# Nanobody variants against a carrier domain-containing protein

The surface that this nanobody covered on its target, a carrier domain-containing protein, was mostly helical. One helix presented a mixture of serines, aliphatic side chains and glutamates, and the loops and short helical stretches after it completed the site.

Target sequence: MNETTDVLSLSSQVKDLVLRSLDDSSKVSIGADEELTNHGLDSIKAVSLILELEEVFDIQFADEELLTEHFSTINKIVHQLQNKLAD

Starting nanobody (VHH): QVQLQESGGGLVQAGGSLRLSCAASGFTFHPSATGWYRQAPGKEREFVAWIIIGDREIYADSVKGRFTISRDNAKNTVYLQMNSLKPEDTAVYYCARLDLVGSDDYFYWGQGTQVTVSS

In silico complex, binder last:
């Protein structure tokens, strides 16, 4: 099953997108609660990641959902996606 | 290739307002995001605001409530309305544009416009 809404695969998909956005082939893993800015996620990469999340998961975040603290770790991104996909 | 031209910078007293414009020309894609960065002397360039697909707006915490970004698609122009300006807003302001085309990111900078806020 390859549906993008599969809860078991959501964290893995987010991790893959984050690693690609960081454009660092030496990164093997990032802890799910690690601050992504400490791993090179600058403001440009963050906007790109948000847009990729919207495309991959076929969603659009509202203005009030686009808070930097909501996307600062993998777990927070997964939480935002779970809430958005439950609608 | 996209060319970005900023205008609207200048000297203003603290508490005043300025409106910056960023006009795009040349070969264009529908932009995924357009926005503003700024760089004060001796500091790193920092994010100010983006307007992204669907006219959704993202602001740095230091400018929320004072700055407003907007877009006029007919003129291919993005604006930054800066109110309640403070001396710490003094910087060169750069227009930035991000286009996502397939698997590629295309990122463009303007040449910058000086904003000086006197106390």
């Amino acid at each position: 099953m390859n549906e993008t809404t599969d809860v078991l695969s959501l964290s893995s998909q987010v991790k893959d997108l984050v690693l690609r956005s960081l454009d660092d082939s030496s990164k093997v893993s990032i802890g799910a609660d690690e601050e992504l800015t400490n791993h090179g996620l600058d403001s440009i990469k963050a906007v790109s990641l948000i847009l990729e999340l919207e495309e991959v998961f076929d969603i659009q975040f509202a203005d009030e959902e686009l808070l930097t603290e909501h996307f600062s770790t993998i777990n927070k991104i997964v939480h935002q996606l779970q809430n958005k996909l439950a609608d | 290739q996209v060319q970005l031209q900023e205008s609207g910078g200048g000297l203003v007293q603290a508490g005043g307002s300025l409106r910056l414009s960023c006009a795009a020309s040349g070969f264009t894609f529908h932009p995924s995001a357009t926005g503003w960065y700024r760089q004060a002397p001796g500091k790193e360039r920092e994010f100010v605001a983006w307007i992204i697909i669907g006219d959704r707006e993202i602001y740095a915490d230091s400018v929320k409530g004072r700055f407003t970004i907007s877009r006029d698609n007919a003129k291919n122009t993005v604006y930054l309305q800066m109110n309640s300006l403070k001396p710490e807003d003094t910087a060169v302001y750069y227009c930035a544009r991000l286009d996502l085309v397939g698997s590629d990111d295309y990122f463009y900078w303007g040449q910058g416009t000086q904003v000086t806020v006197s106390s």

All structures and binding outcomes here were predicted by computation, and none came from an assay. Residues are numbered sequentially along each chain, without an antibody numbering scheme. Each variant was made from the working design, meaning the best one up to that point, and compared with it.

1. W50L+F107L, in CDR2 and CDR3, scored below the starting design. Both edits exchanged a broad aromatic ring for a smaller aliphatic side chain. Neither nanobody could be placed reliably on the target, so the loss could not be traced to a contact, and the effects of the two edits were not separated.

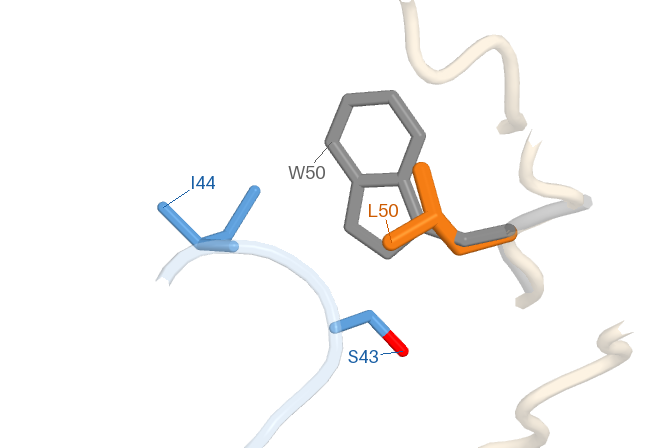
W50L, with the old binder laid onto the new pose, showing the old side chain in gray, the new one in orange and target Ser43 and Ile44 in blue. These views use one predicted model apiece and draw its polar contacts as dashes; the discussion ignores those that don't recur across predictions.

2. R56N+F107N was predicted to be harmful. It put small, neutral amides in place of a positive charge in CDR2 and an aromatic ring in CDR3. The binding mode remained uncertain, and either edit could have been responsible.

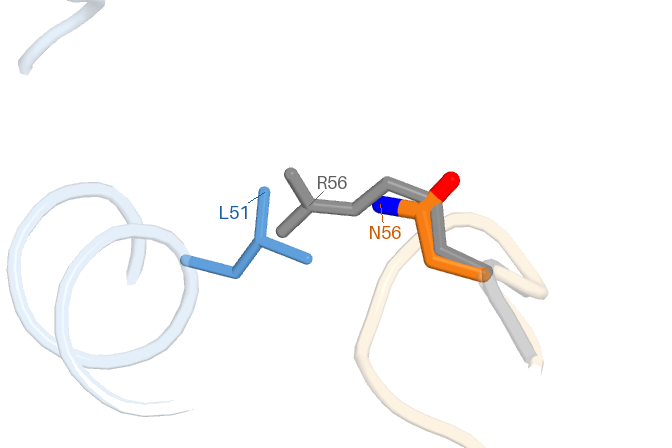
R56N and target Leu51, with the old binder laid onto the new pose.

3. For I52F, in CDR2, the predicted effect was negative. Phenylalanine kept the position hydrophobic but made it bulkier and flatter. Shape may have been the difficulty, although there was no trustworthy pose in which to check this.

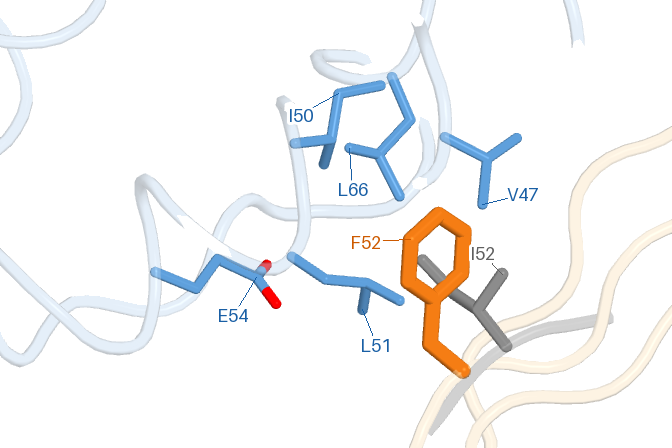
I52F with target Val47, Ile50, Leu51, Glu54 and Leu66.

4. R56K was predicted to bind worse than the starting design. Lysine preserved the charge in CDR2 but gave up arginine's flat guanidinium group, which can donate several hydrogen bonds at once. This hinted that charge alone was insufficient, though neither complex was defined well enough to show why.

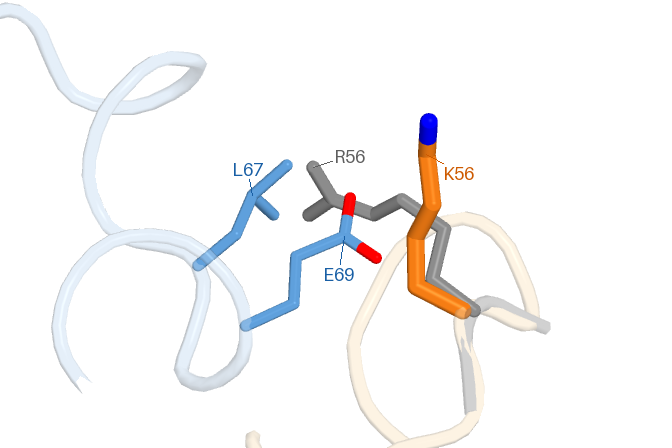
R56K with target Leu67 and Glu69, the old binder superposed on the new pose.

5. E57T, in CDR2, scored above the start and became the working design. The nanobody now took up a well-defined position, with a backbone hydrogen bond between its Thr57 and target Asp63. Such a bond need not depend on threonine itself, so the likelier benefit was the removal of a negative charge beside an acidic part of the target.

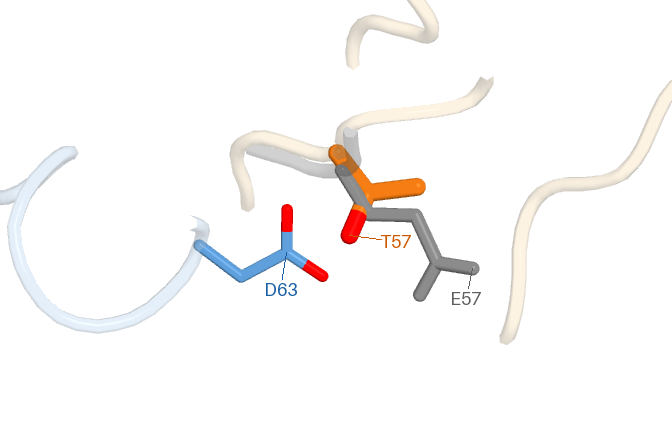
E57T with target Asp63.

6. L98E, in CDR3, was predicted to be very harmful. The binder's Leu98 had rested against target Ser48, and with glutamate there the complex lost its definition. A carboxylate is costly to withdraw from water without a compensating partner, which probably made it a poor fit for this packing position.

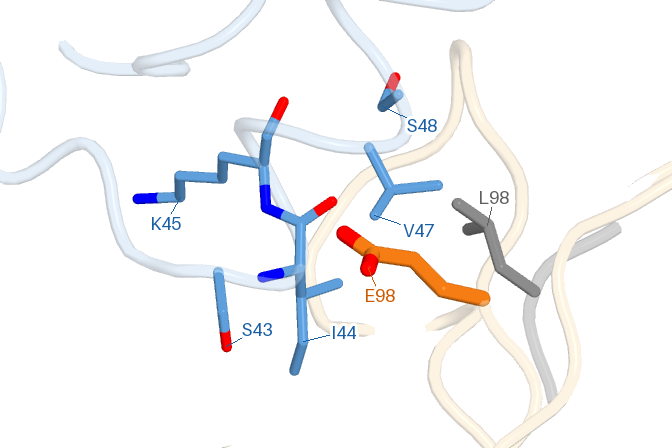
L98E with target Ser43, Ile44, Lys45, Val47 and Ser48, the variant laid onto the earlier pose.

7. R56N on its own scored far below the working design. The binder's Arg56 had formed a salt bridge with target Glu54, lain against Gln60 and hydrogen-bonded to the backbone of Phe61. The variant had no dependable placement, presumably because a short, neutral asparagine could not tie the target's helix and loop to the binder in the same way.

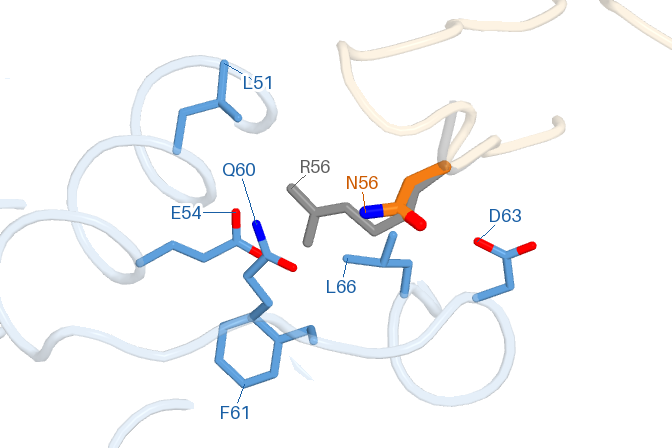
R56N with target residues including Glu54, Gln60 and Phe61, the variant laid onto the earlier pose.

8. L100R, in CDR3, was predicted to be helpful and was carried forward. Leucine had packed against target Ser48 and Leu51, whereas arginine kept the Leu51 contact and made a hydrogen bond to Ser48. A close approach of like charges, binder Asp105 and target Glu52, also disappeared. Arginine plausibly suited the spot by offering a nonpolar stem and a positive tip near the helix's glutamates.

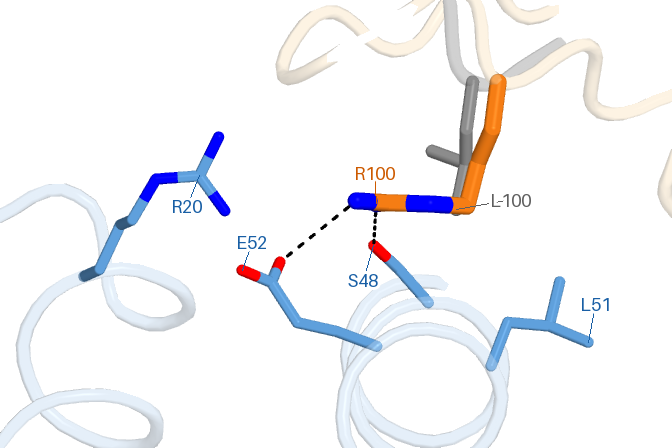
L100R with target Arg20, Ser48, Leu51 and Glu52.

9. With R100N, the nanobody was predicted to bind much worse. The arginine's hydrogen bond to target Ser48 and its contact with Leu51 gave way to an uncertain binding mode. Asparagine can also form hydrogen bonds, so the missing properties were probably length, nonpolar surface and charge.

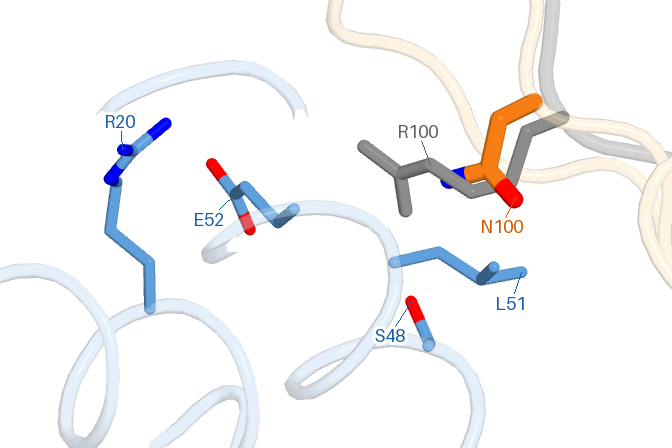
R100N with target Arg20, Ser48, Leu51 and Glu52.

10. S103G, also in CDR3, had a positive predicted effect and joined the working design. Serine had made no persistent contact with the target, and glycine only grazed target Arg20, too little to explain the gain. Glycine allows backbone angles that other residues disfavor, so it may have let the loop settle more comfortably.

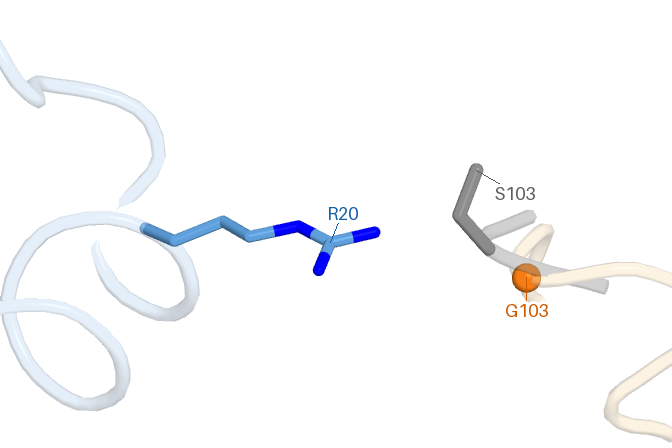
S103G with target Arg20.

11. T57Y scored below the working design. The backbone hydrogen bond to target Asp63 survived, but binder Ile52 lost its contact with target Leu51, and binder Arg100 lost a salt bridge that it had by then formed with target Glu52. The large ring may have disturbed the seating of the nanobody. Of glutamate, threonine and tyrosine, the small, neutral residue fared best here.

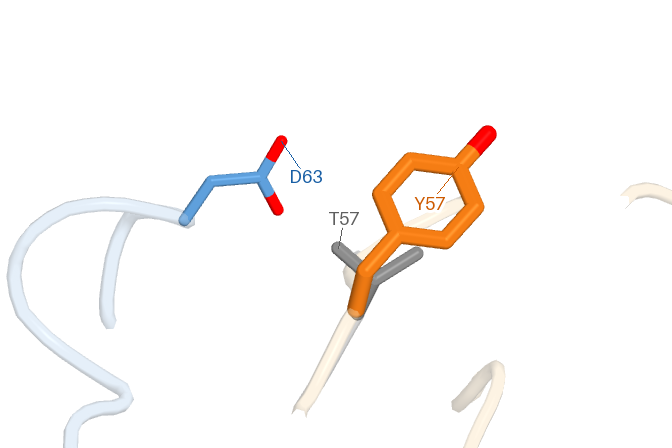
T57Y with target Asp63.

12. The predicted effect of R56H+D105H was strongly negative. In CDR2, Arg56 had held target Glu54 and the Phe61 backbone while lying against Gln60, Asp63 and Leu66. In CDR3, Asp105 had hydrogen-bonded to target Ser48. No reliable complex emerged with the histidines. Losing Arg56 alone had already been very costly, so this variant said little about the binder's Asp105.

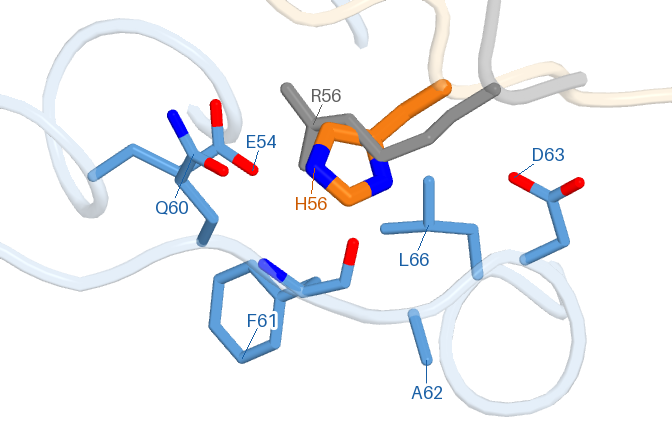
R56H with target Glu54, Gln60, Phe61, Ala62, Asp63 and Leu66.

13. R100Y was predicted to be harmful. Tyrosine retained the packing against target Leu51 and Glu52 and donated a hydrogen bond to Glu55, while binder Leu98 gained a contact with target Val47. Gone, however, were arginine's salt bridges to target Glu52 and Glu55 and its hydrogen bond to Ser48. A neutral ring apparently could not make up for charge pairing on this acidic stretch.

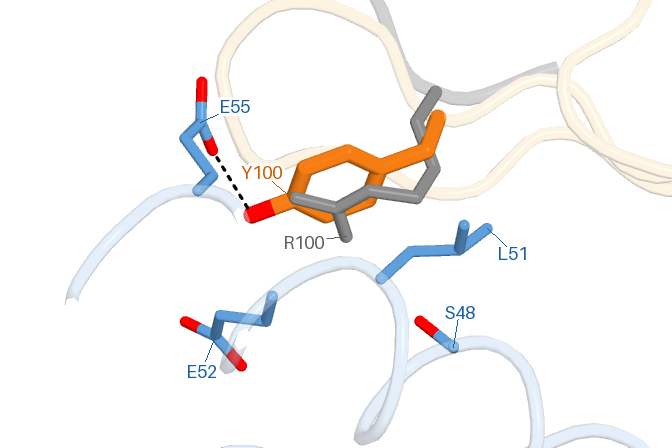
R100Y with target Ser48, Leu51, Glu52 and Glu55.

14. H30P+I53S scored above the working design, and both edits were kept. Position 30, in CDR1, had no lasting contact with the target before or after, and position 53, in CDR2, only brushed target Gln60 in either form. Elsewhere, binder Arg100 exchanged its hydrogen bond to target Ser48 for a packing contact. These small changes did not explain the gain. Altered loop conformation was a possibility, but neither edit could be credited alone.

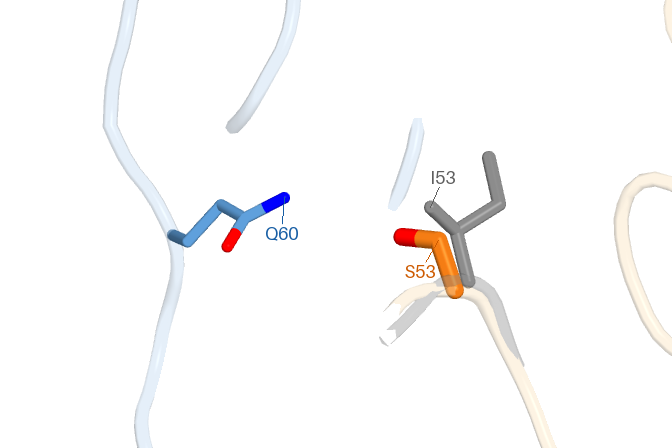
I53S with target Gln60.

15. S32R, in CDR1, was predicted to bind worse. Where serine had scarcely reached target Leu51, arginine packed against it and formed a salt bridge with Glu55. At the same time, binder Arg100 lost its packing against target Ser48, Leu51 and Glu52. The two arginines seemed to compete for one patch, so that attractive new contacts came at the expense of existing ones.

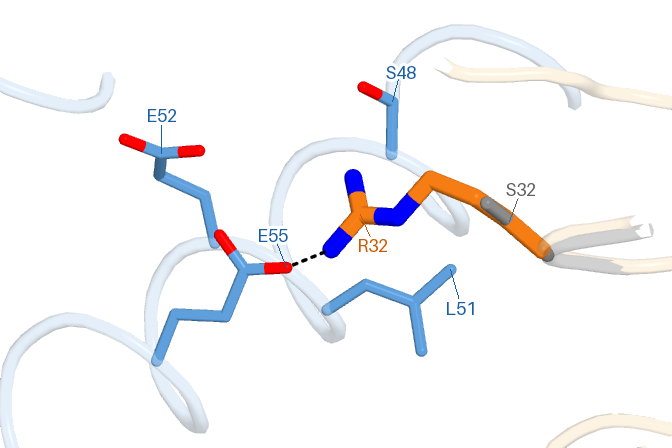
S32R with target Ser48, Leu51, Glu52 and Glu55.

16. W50M+D55F, both in CDR2, scored far below the working design. Tryptophan had covered target Ile44 and Val47, but methionine reached only Val47. Aspartate had skimmed target Asp63, and phenylalanine found no stable partner. Binder Tyr37 and Ile52 picked up contacts with target Ile44 and Val47, respectively. Against that, binder Arg56 left target Leu66, and binder Arg100 lost its Ser48 packing and Glu52 salt bridge on the target. Removal of the broad indole was a plausible cause, although neither edit was tested alone.

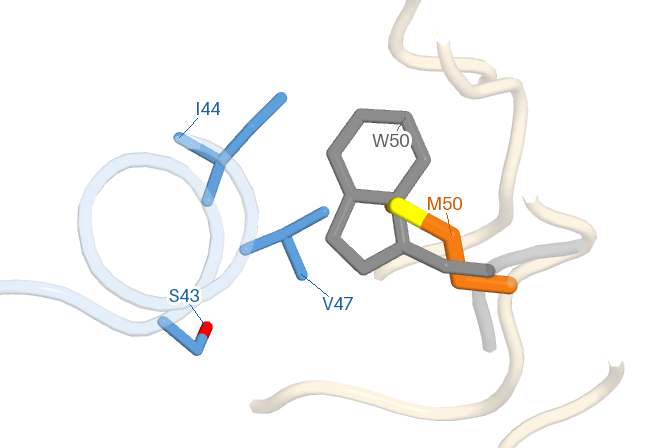
W50M with target Ser43, Ile44 and Val47.

17. R56N+R100V was predicted to be very harmful. The binder's Asn56 still hydrogen-bonded to the backbone of target Phe61 and touched Leu66, but it lacked the Glu54 salt bridge and the contacts with Gln60 and Asp63. The binder's Val100 made only glancing contact with target Ser48, Leu51 and Glu52, and could not pair with either Glu52 or Glu55. A new contact between binder Leu98 and target Val47 did not compensate for what was probably a combined loss of reach and charge.

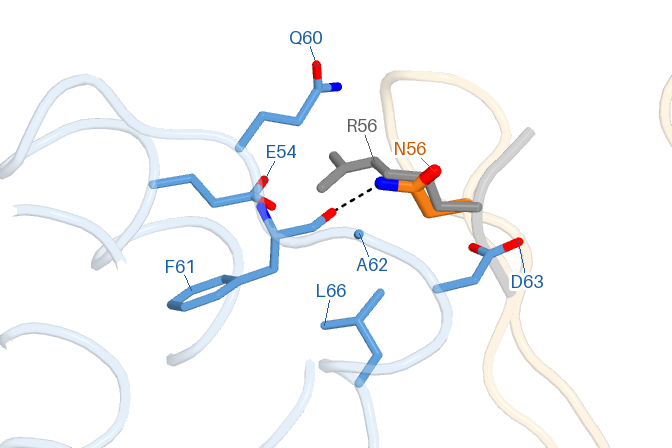
R56N with target Glu54, Gln60, Phe61, Ala62, Asp63 and Leu66.

18. R56L had a large negative predicted effect. Leucine lay against target Phe61 and Glu65, replacing arginine's network of salt bridge, hydrogen bond and packing, and the nanobody shifted. Binder Ser32 and Ile52 gained contacts with target Leu51 and Val47, but binder Thr57, Ile58 and Arg100 lost theirs with target Asp63, Leu66 and Ser48, respectively. This suggested that the arginine at position 56 had helped to set the register of the whole interface.

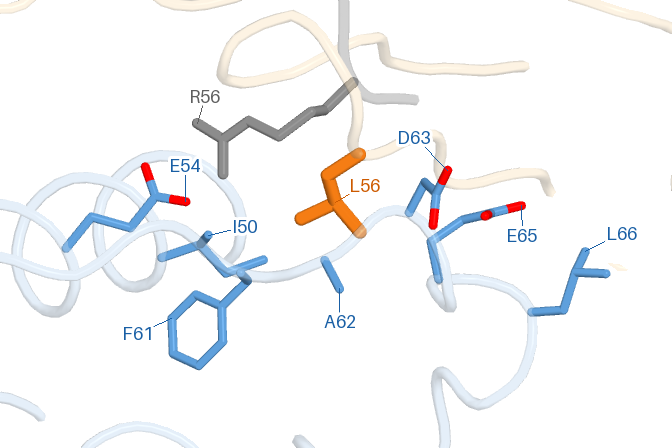
R56L with target residues including Glu54, Phe61, Glu65 and Leu66.

The best design overall was variant 14, carrying H30P+I53S+E57T+L100R+S103G. It scored far above the start, and its interface was predicted with confidence.

Final nanobody: QVQLQESGGGLVQAGGSLRLSCAASGFTFPPSATGWYRQAPGKEREFVAWIISGDRTIYADSVKGRFTISRDNAKNTVYLQMNSLKPEDTAVYYCARLDRVGGDDYFYWGQGTQVTVSS

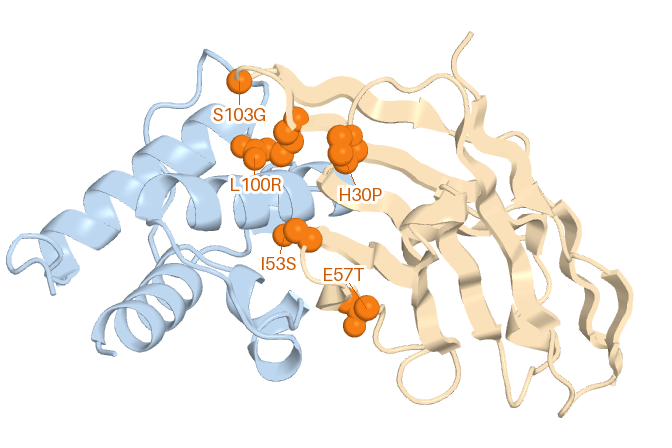
The whole final complex, with the target in pale blue, the binder in pale orange and the side chains that differ from the start as orange spheres.

The predictions favored a binder that covered the nonpolar face of the target helix and met its glutamates with two arginines. Binder Arg56 paired with target Glu54 and engaged the segment from Gln60 to Leu66, and every variant that replaced it scored lower, even with lysine. Binder Arg100 lay along target Ser48 and Leu51 and paired with Glu52 and Glu55, outperforming leucine, asparagine and tyrosine.

Aromatic and aliphatic side chains supplied much of the packing: binder Trp50 on target Ile44 and Val47, and likewise Phe107 on Ile44, Ile52 on Leu51, Ile58 on Leu66 and Leu98 on Ser48. Framework Tyr37 and Phe47 met target Ser43, and binder Asp105 hydrogen-bonded to target Ser48. Among these binder positions, only 52 and 98 were edited alone, so the preferences of the others are less certain.

Around this core, the predictions favored a small, neutral residue at binder position 57, glycine at 103, and Pro30 with Ser53 as a pair. They argued against glutamate at 57 or 98, aromatic bulk at 52 or 57, a competing arginine at 32 and, more tentatively, removal of the rings at 50 and 107.